Designing a nanobody against a cyanobacterial YlxR domain protein

The target is a YlxR domain-containing protein from Cyanophyceae. The site is a mostly helical surface with adjoining loops, and the binder is a nanobody of 121 residues.

Target sequence: MTPPRQRTTQKHKMPPGTRRCLSCRTLAPREQFWRVVRLFPSHQVVLDQGMGRSAYLCPRRECLQQAQQKNRLGKVLKTPIPPEIYATLWARITIPDPVPDTHLPNAQSDPQYRESGGHG

Starting nanobody: QVQLVESGGGLVQAGGSLRLSCAASGYTDGIAVSGWFRQAPGKEREGVAAMVVSSGSTLYADSVKGRFTISRDKGKNTVYLQMDSLKPEDTATYYCAAVVEDSSGNYKYQWGQGTQVTVSS

A model of the two together, with the target as the first chain:
Amino acid sequence: MTPPRQRTTQKHKMPPGTRRCLSCRTLAPREQFWRVVRLFPSHQVVLDQGMGRSAYLCPRRECLQQAQQKNRLGKVLKTPIPPEIYATLWARITIPDPVPDTHLPNAQSDPQYRESGGHG
Amino acid sequence: QVQLVESGGGLVQAGGSLRLSCAASGYTDGIAVSGWFRQAPGKEREGVAAMVVSSGSTLYADSVKGRFTISRDKGKNTVYLQMDSLKPEDTATYYCAAVVEDSSGNYKYQWGQGTQVTVSS
């Protein structure tokens, strides 16, 4: 499903399930965007799922960079955006088709991994 | 500015293992994402594994999932790539990478010089 990009200049309505990128203003089905959510009622900011005020962003470096530089997410969601949200989105850019995060434990199962130094 | 130095590459037979290391120096507090890329001759550089530094969350390319593990030793500013069950297709130059916030608030990639991994059949 790959609907064309379009501008909603004619009727003030968008087709059902259509959203607009916060940065480039492209219209597309919501499944084509990352979703950033300020959860109701906690106001915790999360990605992809949850109930609350939402913003949508193309999964592209340019759109992420613009949103971050101009604090568009913070302005639309009316809350500060934790830096971890941006870091997570940048990690997604690094691996274009990653396996979705299922809240698995950290990948520190390497027996030689240490969290704090003390060994050379 | 962040400097990244890879080590641990080499020649290994198919089915074998290697562990790559990436030592970071300079302004390491600005690293938001640590990762590994690889580039085989005639191919574009591709992301292999990434870690969100603050949470430890990891992502992997489908081609290496279950075989490669990214991990971090915070005390040594070192990121590892454990590569198990290696295949000839994994032959490439491997690059450590970091996504670093600059003074203007922009995120930019910083790259190591690369280390060669060769998997013989």

All structures here are computed, and each change in binding reflects a model's prediction for the variant's interface rather than a measurement. Numbering runs sequentially along each chain, without an antibody numbering scheme.

At the start, the nanobody's V33 in CDR1, F37 in the framework and A50, V52 and L59 in CDR2 lie along the target stretch from A87 to P98. CDR3 reaches the target's R61, Q68, Q69, W90 and T94. Every replacement is in the nanobody, and each candidate is built on and compared with the baseline, the best design so far.

Is predicted binding preserved, improved, or reduced following Y109→A? Greatly reduced. This CDR3 tyrosine rests against the target's R61 and hydrogen-bonds to its T94. With alanine, the model finds no reliable way to dock the nanobody, suggesting that a methyl group cannot stand in for the ring.

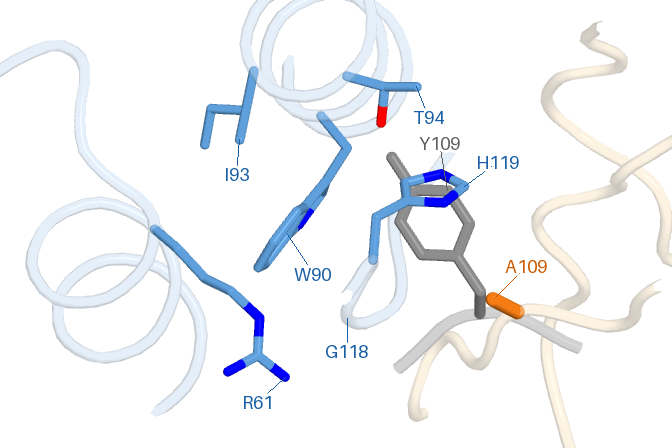
Y109→A near the target's R61, W90 and T94, with the old side chain gray, the new one orange and target residues blue. Dashes in these pictures mark polar contacts in a single prediction; a bond that most other predictions lack is treated as absent in the text.

Is predicted binding better after S57→R, or not? Not better; about the same. The CDR2 serine has no steady partner, and arginine only grazes the target's T88 as the nanobody shifts. The added charge appears to earn nothing, and serine stays.

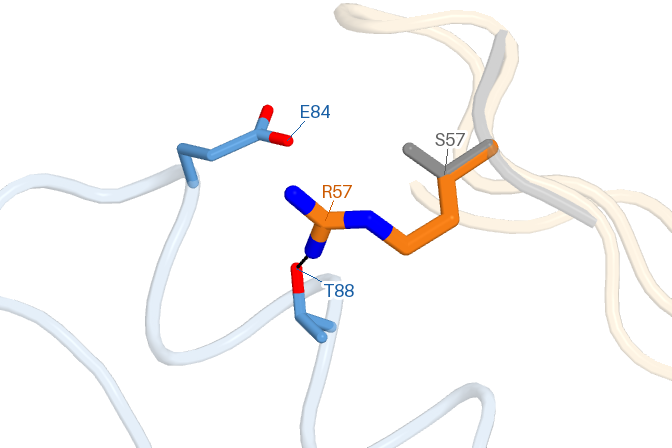
S57→R with the target's E84 and T88.

Does S57→L weaken the modelled interaction? No, it tightens, and this candidate becomes the baseline. Leucine also just brushes the target's T88 in a shifted pose. A nonpolar side chain may suit the threonine's methyl group, but so faint a contact does not really explain the gain.

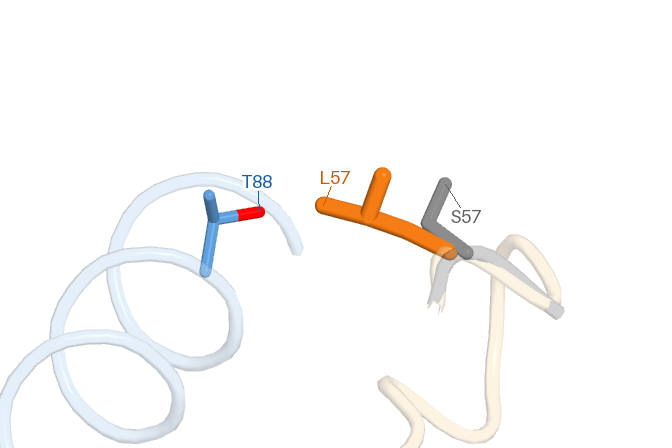
S57→L with the target's T88.

Is computed binding preserved, improved, or reduced following Y109→R? Reduced. In this baseline, the tyrosine packs against the target's W90 and hydrogen-bonds to T94. Arginine keeps a bond to T94 but loses the packing as the pose moves, which suggests the ring supplies something the hydrogen bond cannot.

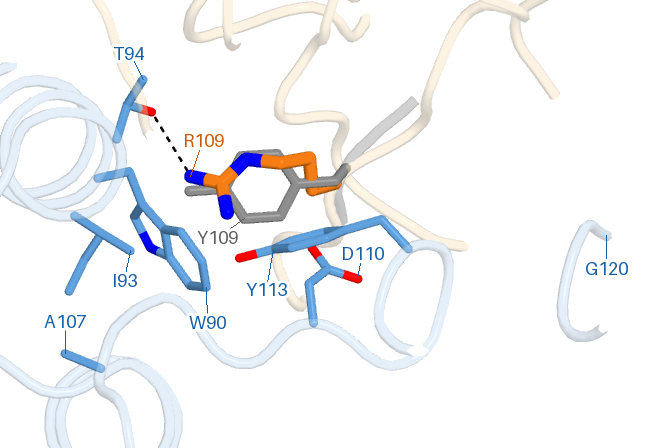
Y109→R with the target's W90, I93 and T94.

Is binding expected to be better after G105→Y, or not? No, it is much the same. The CDR3 glycine skims the target's Q68, and tyrosine, after a shift, skims Q69 instead. The ring seems to find little to lie against, and is not kept.

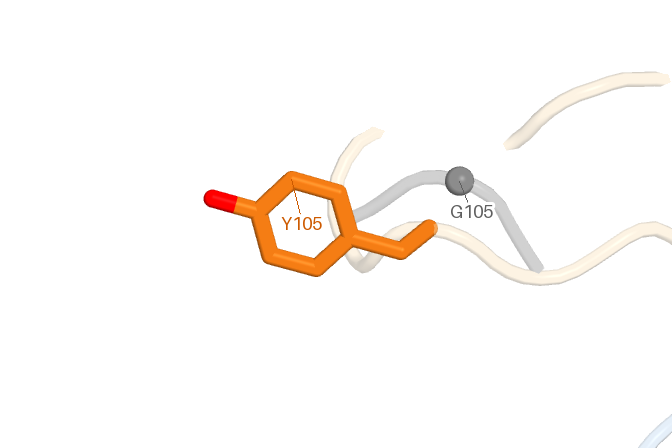
G105→Y, with no target residue near enough to be drawn.

Do S54→G, L57→W and Y107→R together weaken the predicted interaction? Yes, severely. Beforehand, the nanobody's S54 and L57 lightly touch the target's E84 and T88, while Y107 in CDR3 sits against the target's Q68, Y86 and W90. Afterwards, no dependable pose emerges. Putting a charge beside that aromatic patch is a plausible cause, but the three effects cannot be separated.

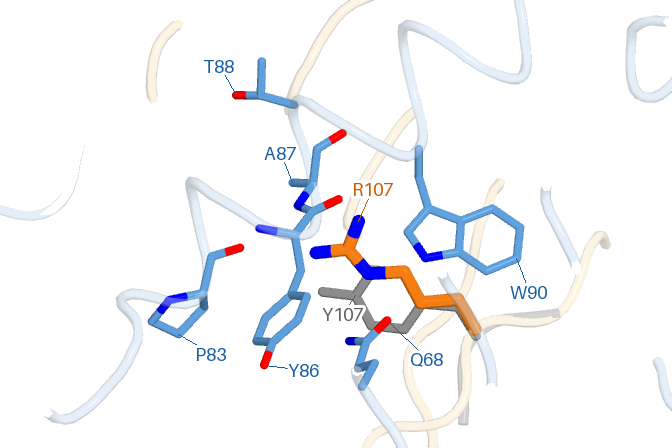
Y107→R laid onto the baseline pose, with the target's Q68, Y86 and W90.

Is modelled binding preserved, improved, or reduced following S55→I, V99→I and Y109→F? Improved, and all three enter the baseline. In CDR2, I55 gives up serine's hydrogen bond to the target's E84 but still packs against it. In CDR3, the slightly larger I99 keeps valine's contact with the target's W90. F109 trades tyrosine's W90 contact and T94 hydrogen bond for packing on the target's R61 and T94.

The pose shifts, parting the nanobody's V33 from the target's W90 and its A50 from the target's T94. No one replacement can take the credit, but both lost hydrogen bonds seem dispensable in this combination.

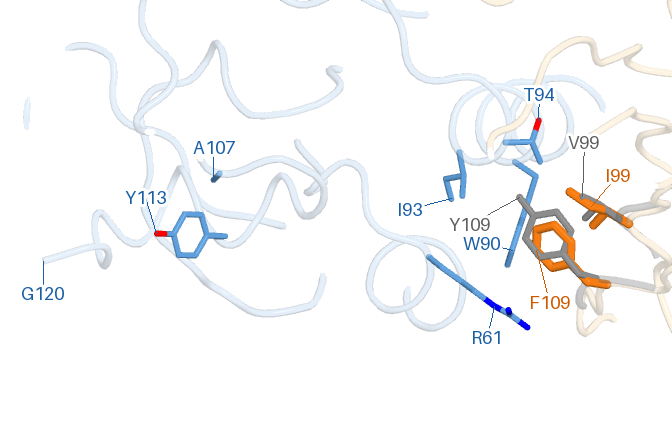
Y109→F and V99→I with the target's R61, W90 and T94.

Is predicted binding better after Y107→L, or not? It is worse, so tyrosine stays. Both side chains contact the target's W90, though the pose changes. The contacts alone do not show why, but a flat ring probably fits against tryptophan better than a smaller, branched chain.

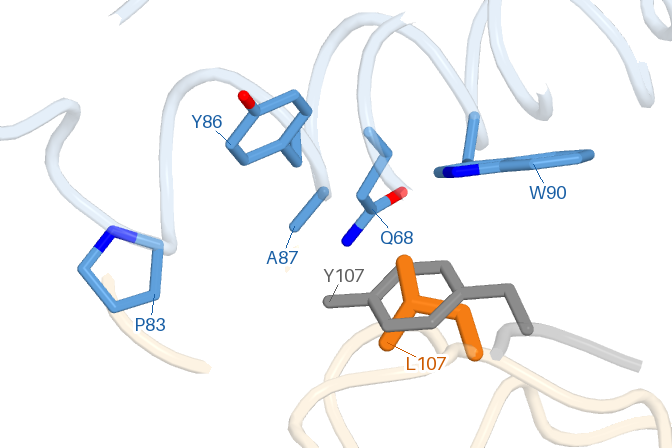
Y107→L with the target's Q68, Y86 and W90.

Does A50→K weaken the computed interaction? Yes, drastically. This CDR2 alanine nestles against the target's I95, and with lysine the model cannot place the nanobody confidently. A long, charged side chain probably has neither room nor a partner in this nonpolar spot.

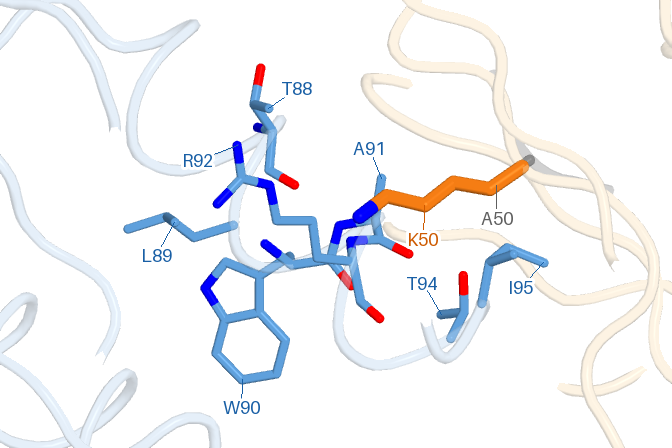
A50→K laid onto the baseline pose, with the target's A91, T94 and I95.

Is predicted binding preserved, improved, or reduced following I55→V, L57→F and F109→P? Sharply reduced. In a shifted pose, V55 keeps the target's E84 and adds its P105, F57 keeps the target's T88 and adds its L104 and P105, and the nanobody's I99 reaches the target's T94. Proline at 109, however, loses the target's R61 and T94 and has no steady contact. Losing the ring may outweigh the new contacts, as the earlier alanine result suggests, but this candidate does not isolate it.

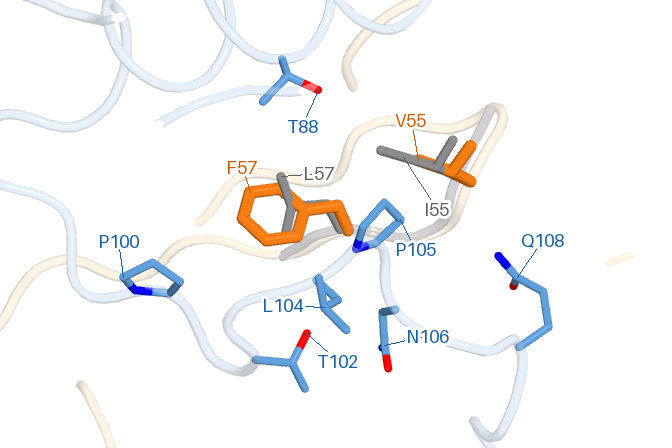
L57→F and I55→V with the target's T88, L104 and P105.

Is modelled binding better after Y107→W, or not? Better, yes, and tryptophan joins the baseline. Here tyrosine packs only against the target's W90, whereas tryptophan, with the pose adjusted, spans Q68, Y86, A87 and W90. Its broader double ring likely covers this patch more fully, consistent with leucine doing worse than either aromatic residue.

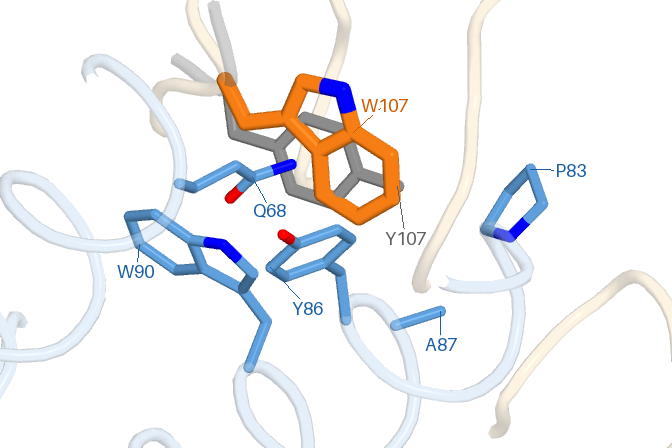
Y107→W with the target's Q68, Y86, A87 and W90.

Does I99→A weaken the predicted interaction? Yes, by a wide margin. Isoleucine leans on the target's W90, while alanine makes no steady contact. The pose moves and the nanobody's F109 also loses the target's R61, so I99 may help position its neighbours as well as packing directly.

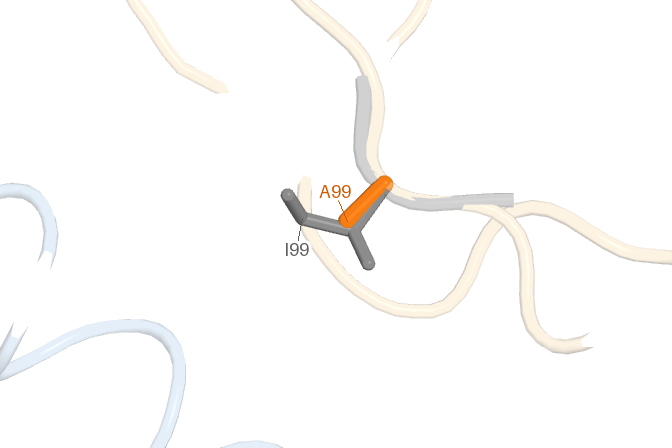
I99→A, with no target residue within drawing range.

Is computed binding preserved, improved, or reduced following I99→G? Heavily reduced. Glycine likewise loses the target's W90. In the altered pose, the nanobody's E101 packs against and hydrogen-bonds to the target's Q68. Its W107 gains a backbone hydrogen bond to the target's Q65 but leaves Q68 and Y86. The new polar contacts apparently cannot make up for the lost packing.

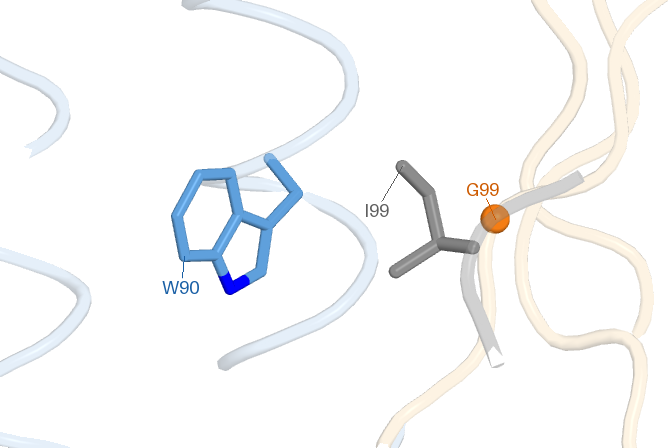
I99→G with the target's W90.

Is predicted binding better after V33→Y, or not? Not better; essentially unchanged, so valine stays. In CDR1, valine touches the target's A87 and A91, while tyrosine touches A87 and W90 and hydrogen-bonds to T94. As the nanobody shifts, its F37 gains the target's I93 and its A50 swaps the target's I95 for T94. Its V52 and L57 both leave the target's T88, and its R45 nears the target's like-charged R61. Gains and losses seem to cancel.

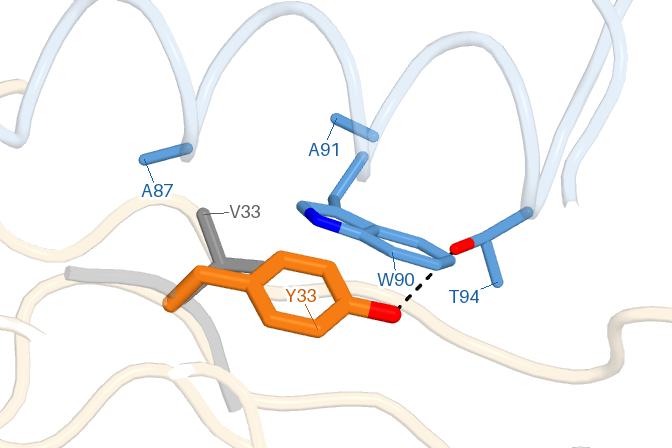
V33→Y with the target's A87, W90, A91 and T94.

Does V52→Y weaken the modelled interaction? Yes, greatly. This CDR2 valine fits against the target's A87 and T88, and tyrosine leaves the model without a trustworthy pose. The ring is probably too bulky for a position so near the helix.

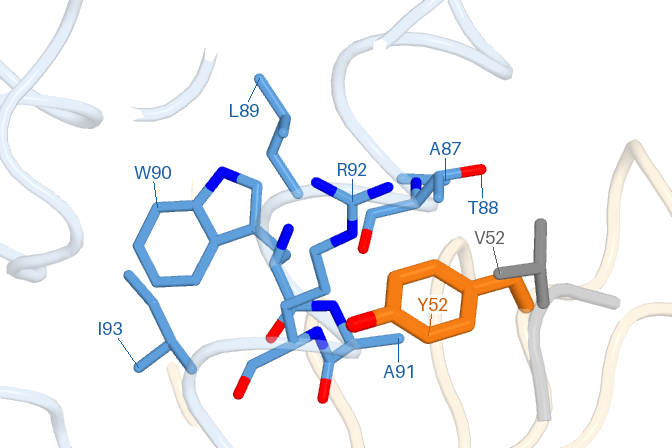
V52→Y laid onto the baseline pose, with the target's A87, T88 and A91.

Is predicted binding preserved, improved, or reduced following V33→L, A50→W and W107→Y? Strongly reduced. In the baseline, V33 meets the target's A87 and A91, A50 its A91 and I95, and W107 the patch around its W90. The candidate has no convincing pose. Earlier baselines dock with Y107, and position 33 tolerates tyrosine, so crowding by W50 is the likeliest cause, though it is not tested alone.

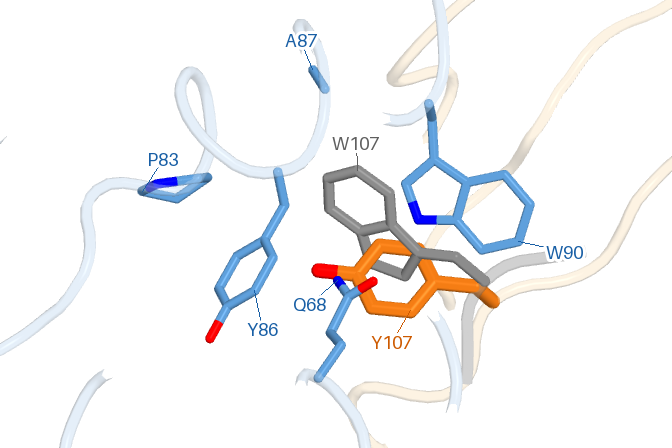
W107→Y laid onto the baseline pose, with the target's Q68, Y86, A87 and W90.

The best design overall carries S55→I, S57→L, V99→I, Y107→W and Y109→F. It is predicted to bind far better than the starting nanobody, with a confidently modelled interface.

Final nanobody: QVQLVESGGGLVQAGGSLRLSCAASGYTDGIAVSGWFRQAPGKEREGVAAMVVSIGLTLYADSVKGRFTISRDKGKNTVYLQMDSLKPEDTATYYCAAIVEDSSGNWKFQWGQGTQVTVSS

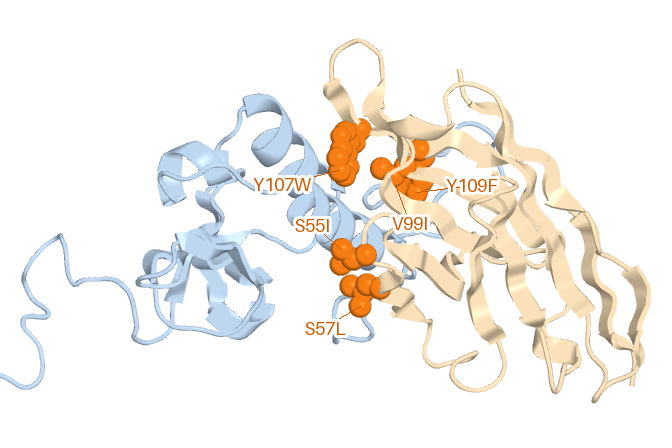
The final complex, with the target pale blue, the nanobody pale orange and the side chains that differ from the start as orange spheres.

What does this target want from a binder? The predictions favor nonpolar packing around its W90 and along the helical face from E84 to T94. In the nanobody's CDR3, that means a broad aromatic at 107, with tryptophan the best tried, a branched hydrophobic residue at 99, and an aromatic ring at 109 against the target's R61 and T94. In CDR2, they favor the small A50 and V52 close to the helix, with L57 by the target's T88. I55 belongs to the best design, although its own contribution is unknown.

The predictions argue against shrinking nanobody position 99, removing the ring at 107 or 109, and putting long or bulky side chains at 50 or 52. Tyrosine at 33 or 105 is tolerated without benefit, and new hydrogen bonds are not expected to repay the loss of close packing.